Scientist: The target is rRNA maturation RNase YbeY from the Patescibacteria group: MAQINIPIFVESRYKVNRKKIKNAVEEVLVSQGVNSPSEVSIAIVGDRKMRSLSKKYKGEDKTRNVLSFSQTEGESIDNPEQILRLGDIVISYPVVIKEAARDEVLVDDKVNELVQHGLFHLLGVHHE

The starting antibody Fv, numbered sequentially along its heavy (HC) and light (LC) chains, is: VH: EVQLVESGGGLIQPGGSLRLSCVVSGFTIRFFRMSWIRQAPGKGLEWVSVISYVGKTRYADSVKGRFTISRDSSQNTLYLQMNSLRAEDTAVYYCAREQPDRGAWGQGTLVTVSS VL: DIQMTQSPSPLSASVGDRVTITCQASQDVSDYLNWYQQKPGKAPKLLIHDATDLQAGVPSRFSGSGSGTDFTFTISSLQPEDIATYYCQQTFSKNFTFGGGTKVEIK

Modelled complex:
Amino acid sequence: MAQINIPIFVESRYKVNRKKIKNAVEEVLVSQGVNSPSEVSIAIVGDRKMRSLSKKYKGEDKTRNVLSFSQTEGESIDNPEQILRLGDIVISYPVVIKEAARDEVLVDDKVNELVQHGLFHLLGVHHE
Amino acid sequence: EVQLVESGGGLIQPGGSLRLSCVVSGFTIRFFRMSWIRQAPGKGLEWVSVISYVGKTRYADSVKGRFTISRDSSQNTLYLQMNSLRAEDTAVYYCAREQPDRGAWGQGTLVTVSS
Amino acid sequence: DIQMTQSPSPLSASVGDRVTITCQASQDVSDYLNWYQQKPGKAPKLLIHDATDLQAGVPSRFSGSGSGTDFTFTISSLQPEDIATYYCQQTFSKNFTFGGGTKVEIK
Repeated sequence: MAQINIPIFVESRYKVNRKKIKNAVEEVLVSQGVNSPSEVSIAIVGDRKMRSLSKKYKGEDKTRNVLSFSQTEGESIDNPEQILRLGDIVISYPVVIKEAARDEVLVDDKVNELVQHGLFHLLGVHHE
Repeated sequence: EVQLVESGGGLIQPGGSLRLSCVVSGFTIRFFRMSWIRQAPGKGLEWVSVISYVGKTRYADSVKGRFTISRDSSQNTLYLQMNSLRAEDTAVYYCAREQPDRGAWGQGTLVTVSS
Repeated sequence: DIQMTQSPSPLSASVGDRVTITCQASQDVSDYLNWYQQKPGKAPKLLIHDATDLQAGVPSRFSGSGSGTDFTFTISSLQPEDIATYYCQQTFSKNFTFGGGTKVEIK
């Protein structure tokens, strides 16, 4: 696996397992044959921030479990300073808590599920 | 193209067992929550079971203890093991990918439980 | 279990009519509500998830609204190919229950 840079921002005092998140990202990249040095940013936010983003970018005044924002350029591999910038994945932690309880899985497992689904979206893999 | 293809249905006597299979293509089953849903002839839809991203399973009360959902990621296949079958289990069984923004269903396989 | 009550059932309408189907939950299900279309002899197809979000490739004449306990599914201008049975489903709690269905027919 080529180097992957995963800046993770966590709002407030939400707790995530950064190692598991990194492993979840790498699992998807391996499964999709991505060999270039890559970057994907992940933000774990509250409902207020998610509602704001959903309104600004989707025109919806409601919270969501995940949003993803593609970066459509940066695909060169001939320059070692060039990194494939996949984009941003934003996850609502309060919605994660609710859905993890509904699904009877660990909070960290639900976070990783949403990270992977957001990453599939950034890679342009259709899951219709 | 996403496709889900169920198989393994048939006619079985009460108390018998069947194993349903759902072979998927166009996506990797490992990464998605997967379900079985059933529909008795002339009736509505009934959720049966789900297996989560991490393999955690849940069942409708009507099948709990008799049915087992499982998956084999190497064969991209979902299973439903049905034991102690009853007449009320007679239905078309659908497999479905449960992610709401990408939901997909197979065409179903008929299970008939009759003496 | 959360009971899901659909109305009307059945429903007859003319091509071009606005069709409205309602779904009422016995408890608050937030926006965890799906709408499915099932044509005769076919598997159900997810049209709308999370009460309002249209699946990719679904025509814009289909829409959903509501939250909590009261939900509405609308076809803005009924087409002949919309003959089907429509189901709501809550996914808020365990035993993800479906409504009883609404058969839509063309007059």

Colleague: All structures and binding changes here are computed, with a model judging each variant's interface, and none is measured.

Scientist: Take HC Arg102→Trp with HC Gly103→Ala. The arginine packs against target His126, His127 and Glu128, which the glycine grazes. Is this variant expected to bind less well?

Colleague: No, comparable binding is predicted, so the starting design remains the running best. Neither replacement makes steady contact, suggesting the arginine's packing is dispensable.

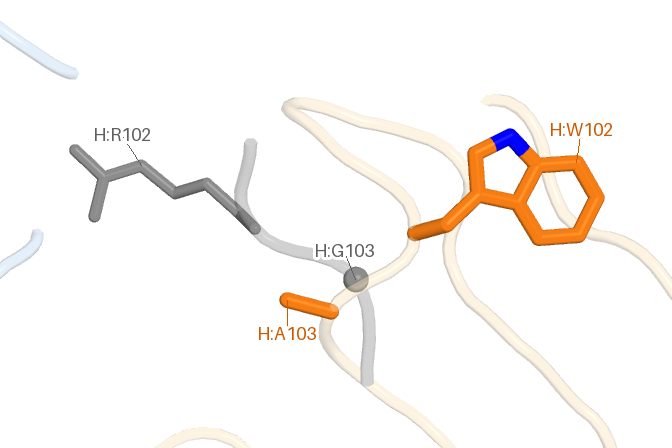
HC Arg102→Trp and HC Gly103→Ala, with old side chains gray, new ones orange, and no target residues (otherwise blue) close enough to draw. These views use one predicted model apiece and draw its polar contacts as dashes; a bond that most other predictions lack is treated as absent in the text.

Scientist: Is it predicted to bind better with HC Thr28→Pro and HC Arg102→Asp? The threonine has no steady contact.

Colleague: Yes, better by prediction, and both carry forward. Proline packs on target Phe120, while the aspartate makes no steady contact and HC Arg97 loses target His127. The new nonpolar packing may help, though neither substitution is isolated.

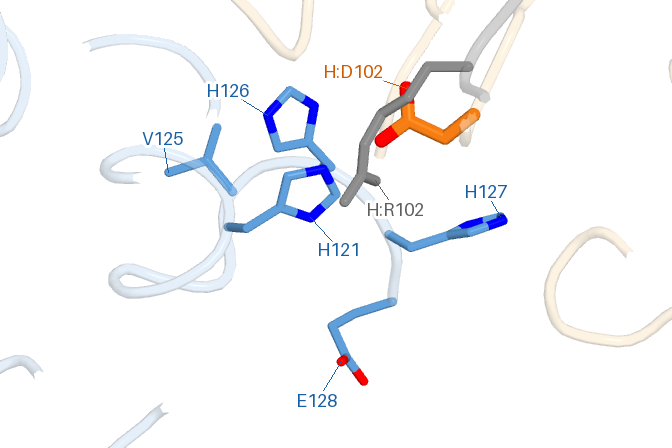
HC Arg102→Asp near target His121, His126, His127 and Glu128.

Scientist: HC Phe31 nestles against target Glu27, Val28, Ser31, Gln116 and Phe120. LC Asp53 forms salt bridges with target Lys62 and Arg64, near Glu60. After HC Phe31→Glu and LC Asp53→Ser, how well is it expected to bind?

Colleague: Probably far less well. The model cannot place the antibody reliably, leaving no contacts to interpret. Putting charge into a partly nonpolar patch could be costly, as could losing the salt bridges.

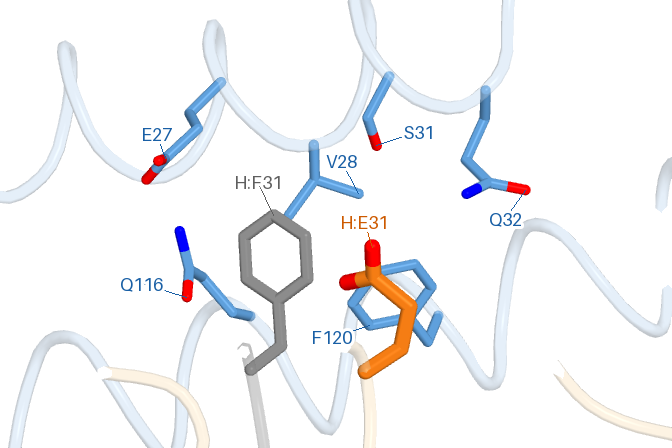
HC Phe31→Glu with target Glu27, Val28, Gln116 and Phe120.

Scientist: Does a variant with HC Phe31→Lys and HC Arg97→His hold on more tightly? That arginine now has no steady contact.

Colleague: Seemingly not; its predicted grip loosens sharply. Histidine makes no steady contact either. Lysine pairs with target Glu27 and touches Gln116, but loses Val28, Ser31 and Phe120. A salt bridge apparently cannot replace the ring's packing.

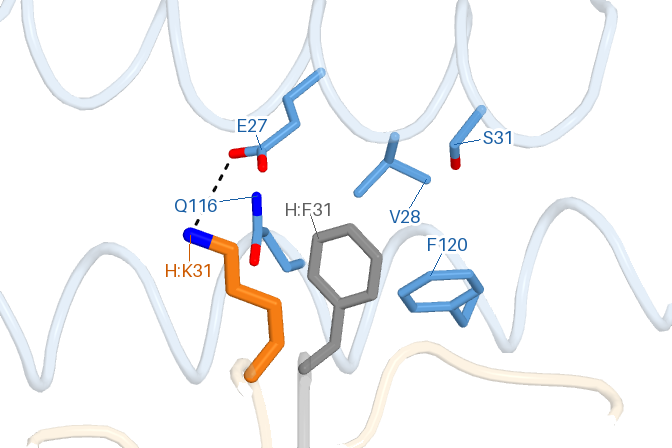
HC Phe31→Lys with target Glu27, Val28, Ser31, Gln116 and Phe120.

Scientist: What would you expect from HC Phe31→Lys alongside HC Gly26→Leu, where the glycine has no steady contact?

Colleague: Much weaker binding is predicted, with no dependable pose. Losing HC Phe31 is the common thread in these steep drops, although leucine might also strain the loop.

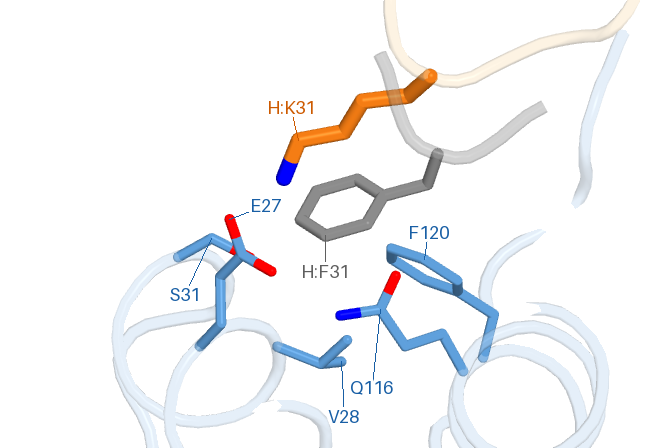
HC Phe31→Lys with target Glu27, Val28 and Phe120.

Scientist: HC Phe32 rests on target Phe120, and LC Asp53 has its two salt bridges. Is HC Phe32→Gln with LC Asp53→Trp expected to bind less well than the running best?

Colleague: Yes, weaker binding is predicted. Glutamine loses the aromatic contact, while tryptophan lies against target Glu60, Lys62 and Arg64 without pairing charges. Either change could be responsible.

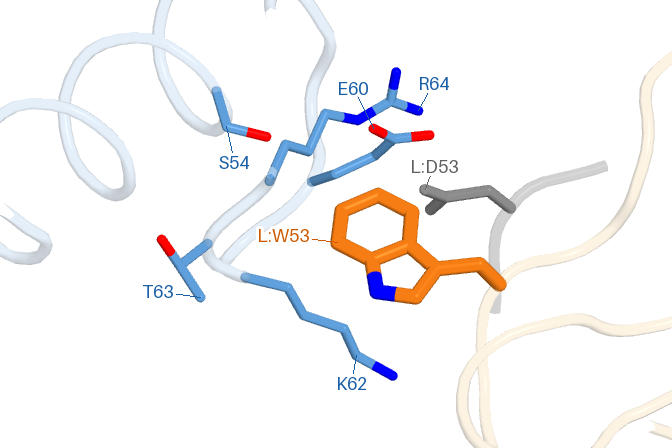
LC Asp53→Trp with target Glu60, Lys62 and Arg64.

Scientist: HC Ser52 brushes target Val105, and LC Tyr32 packs and hydrogen-bonds with target Glu99. Is modelled binding better with HC Ser52→Gly and LC Tyr32→Asn?

Colleague: No, it is predicted to be worse. Neither replacement keeps steady contact. Asparagine is plausibly too short to reach the target as tyrosine does, though glycine may contribute.

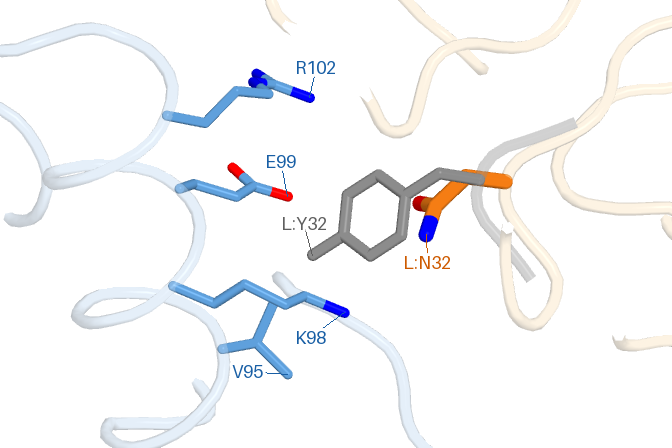
LC Tyr32→Asn with target Lys98, Glu99 and Arg102.

Scientist: LC Thr91 makes a backbone hydrogen bond to target Arg102. After LC Thr91→Gln and HC Phe31→Met, how well is it predicted to bind?

Colleague: Probably far less well. The backbone bond survives, and methionine touches target Glu27, Val28 and Phe120 but misses Ser31 and Gln116. Hydrophobicity alone seems insufficient here; the ring's broad, rigid shape may matter.

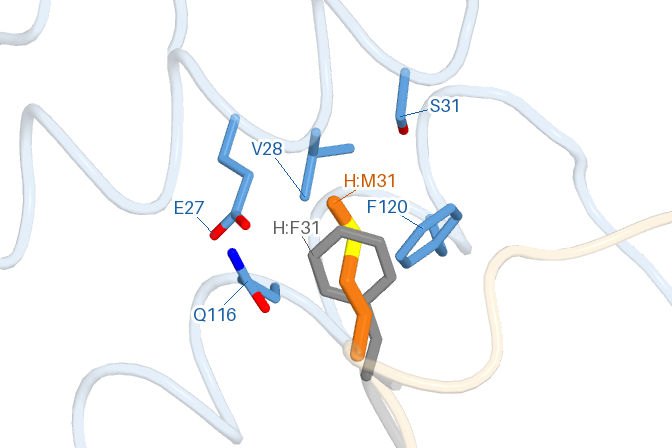
HC Phe31→Met with target Glu27, Val28, Ser31, Gln116 and Phe120.

Scientist: Does HC Ser52→Val with HC Arg97→Ala tighten the hold? The originals offer only serine's glancing contact with target Val105.

Colleague: Seemingly not; the modelled grip loosens. Valine still only grazes Val105, alanine makes no steady contact, and HC Arg58 gains a salt bridge to target Glu104. These contacts don't explain the decline.

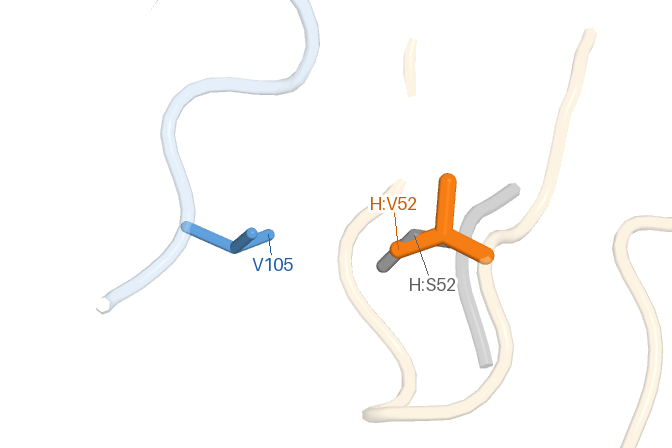
HC Ser52→Val beside target Val105.

Scientist: HC Gln99 packs and hydrogen-bonds with target His117. What would you expect HC Gln99→Tyr with HC Ser52→Asn to do to binding?

Colleague: They are predicted to strengthen it, and both join the running best. Tyrosine packs against target Glu113 and His117 and hydrogen-bonds to Glu113. Asparagine skims target Asp103 and Val105, and HC Arg58 pairs with target Glu104. A ring spanning two helix residues is the likelier contributor.

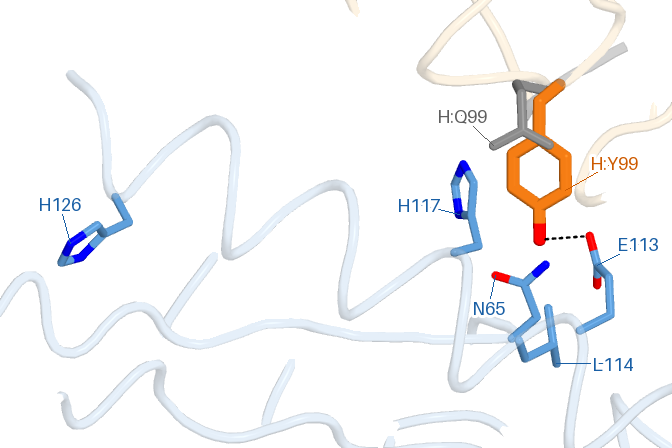
HC Gln99→Tyr with target Glu113, Leu114 and His117.

Scientist: HC Val54 packs against target Val105 and Asp109, while LC Lys94 pairs with target Glu104. Is a variant with HC Val54→Ser and LC Lys94→Arg expected to bind less well?

Colleague: Yes, weaker binding is predicted, despite extra contacts from HC Tyr53. Serine hardly reaches Val105. The new arginine keeps the Glu104 salt bridge, but HC Arg58 loses its own. Reduced nonpolar packing or competition for that glutamate could explain it.

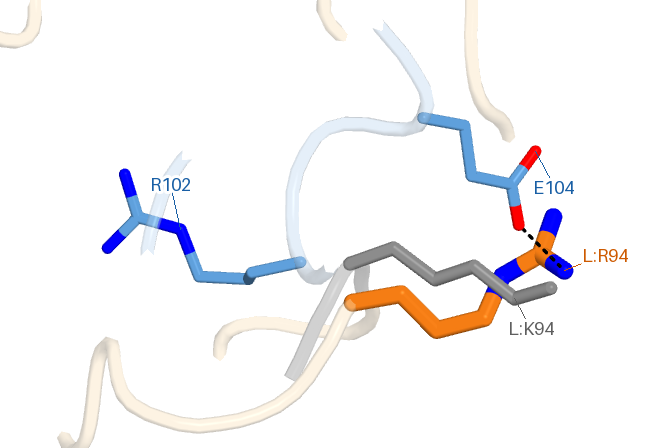
LC Lys94→Arg with target Arg102 and Glu104.

Scientist: HC Asp102 lightly touches target His117 and His121, and LC Ser93 grazes target Arg102. Is computed binding better with HC Asp102→Gly and LC Ser93→Arg?

Colleague: No, worse in the prediction. Neither replacement makes steady contact, and HC Asp101 loses its hydrogen bond to target His121. The aspartate may help position its neighbor, or the added arginine may be unwelcome near target Arg102.

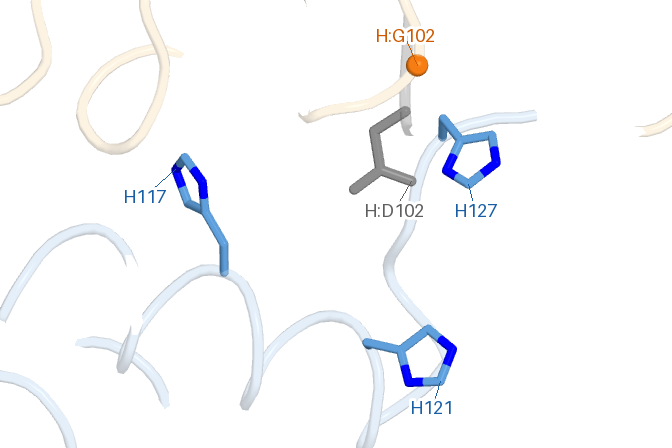
HC Asp102→Gly with target His117, His121 and His127.

Scientist: HC Gly103 has no steady contact, and LC Asp53 still pairs with target Lys62 and Arg64. After HC Gly103→Ala and LC Asp53→Arg, how well is it expected to bind?

Colleague: Probably better than before, so both carry forward. Alanine makes no steady contact. Arginine pairs with target Glu60, packs against it and Arg64, and hydrogen-bonds to the Thr63 backbone. Those contacts may outweigh the nearby positive charges of Lys62 and Arg64.

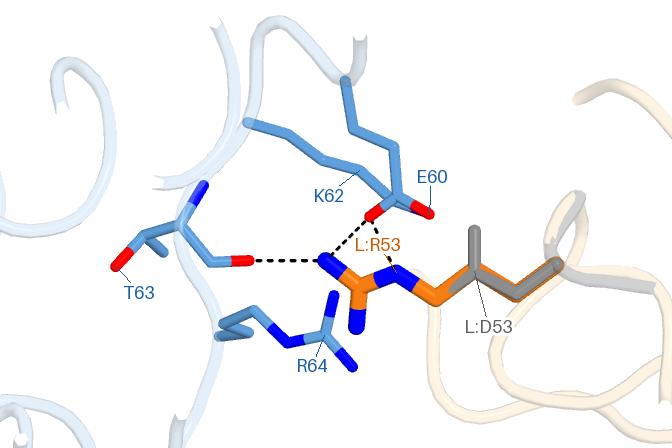
LC Asp53→Arg with target Glu60, Lys62, Thr63 and Arg64.

Scientist: Does LC Arg53→Asp with LC Phe92→Asp hold on more tightly? The arginine has those loop contacts, and the phenylalanine just brushes target Arg102.

Colleague: Seemingly not; the predicted grip stays similar, and the running best stands. LC Asp53 regains its salt bridges, and LC Asp92 pairs with target Lys98. That new pair may offset losing arginine, or this mixed-charge loop may suit either charge.

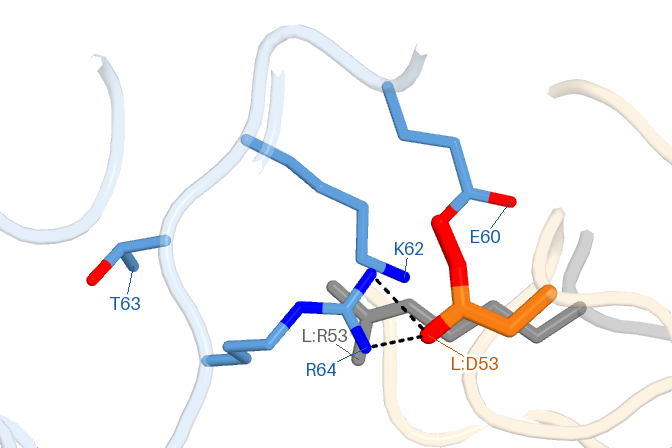
LC Arg53→Asp with target Glu60, Lys62 and Arg64.

Scientist: HC Phe27 has no steady contact, while HC Arg58 pairs with target Glu104. What would you expect from HC Phe27→Tyr with HC Arg58→Phe?

Colleague: No real change in binding is predicted, so neither is kept. Tyrosine makes no steady contact, and the new phenylalanine packs on Glu104. HC Lys56 picks up the salt bridge, perhaps compensating.

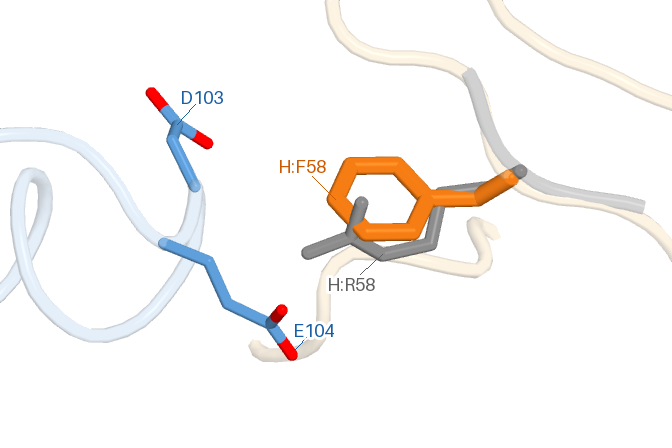
HC Arg58→Phe with target Asp103 and Glu104.

Scientist: HC Tyr99 spans target Glu113 and His117, and LC Tyr32 contacts target Lys98 and Glu99. Is HC Tyr99→Gln with LC Tyr32→Asp expected to bind less well than the running best?

Colleague: Yes, weaker binding is predicted. Glutamine hydrogen-bonds to target His117 and His126, and aspartate pairs with Lys98. But the Glu113 and Glu99 contacts disappear, as do HC Asp101's bonds to target His117 and His121. The new polar contacts apparently cannot replace the two tyrosines.

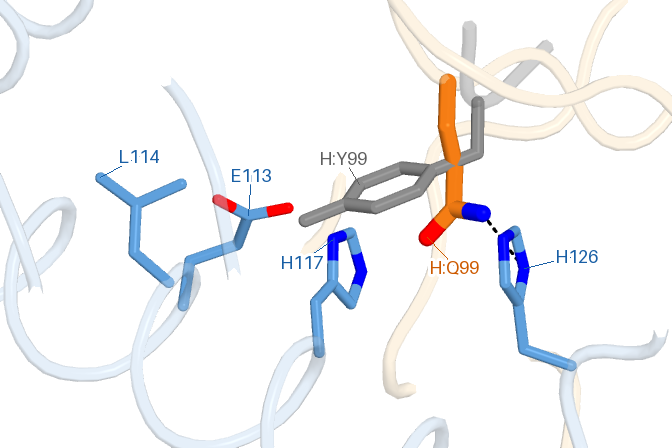
HC Tyr99→Gln with target Glu113, His117 and His126.

Scientist: Which design is best overall?

Colleague: The one carrying HC Thr28→Pro, Ser52→Asn, Gln99→Tyr, Arg102→Asp and Gly103→Ala, plus LC Asp53→Arg. It is predicted to bind far better than the start: VH: EVQLVESGGGLIQPGGSLRLSCVVSGFPIRFFRMSWIRQAPGKGLEWVSVINYVGKTRYADSVKGRFTISRDSSQNTLYLQMNSLRAEDTAVYYCAREYPDDAAWGQGTLVTVSS VL: DIQMTQSPSPLSASVGDRVTITCQASQDVSDYLNWYQQKPGKAPKLLIHDATRLQAGVPSRFSGSGSGTDFTFTISSLQPEDIATYYCQQTFSKNFTFGGGTKVEIK

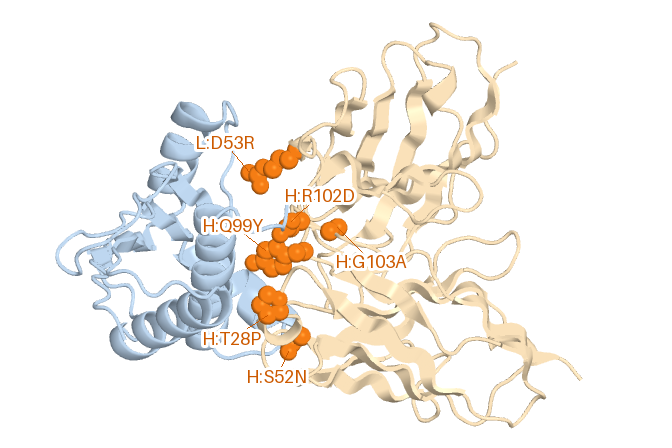
The final complex, with the target pale blue, the binder pale orange and side chains differing from the start as orange spheres.

Scientist: What does this target want from a binder?

Colleague: The predictions favor nonpolar packing around target Val28 and Phe120, above all from HC Phe31, supported by HC Pro28 and Phe32. They also favor tyrosines at HC 99, against target Glu113 and His117, and LC 32, against target Lys98 and Glu99. HC Tyr53 and Val54 cover target Val105, while HC Asp101, beside Asp102, hydrogen-bonds to target His117 and His121.

Charged partners look more interchangeable: several basic side chains can serve target Glu104, and the target's Glu60 to Arg64 loop accommodates arginine or aspartate at LC 53.

Since substitutions come in pairs, individual credit is uncertain. Still, the predictions argue against replacing HC Phe31, even with methionine, and against trading the contacting aromatics or HC Val54 for polar side chains, even when a salt bridge results.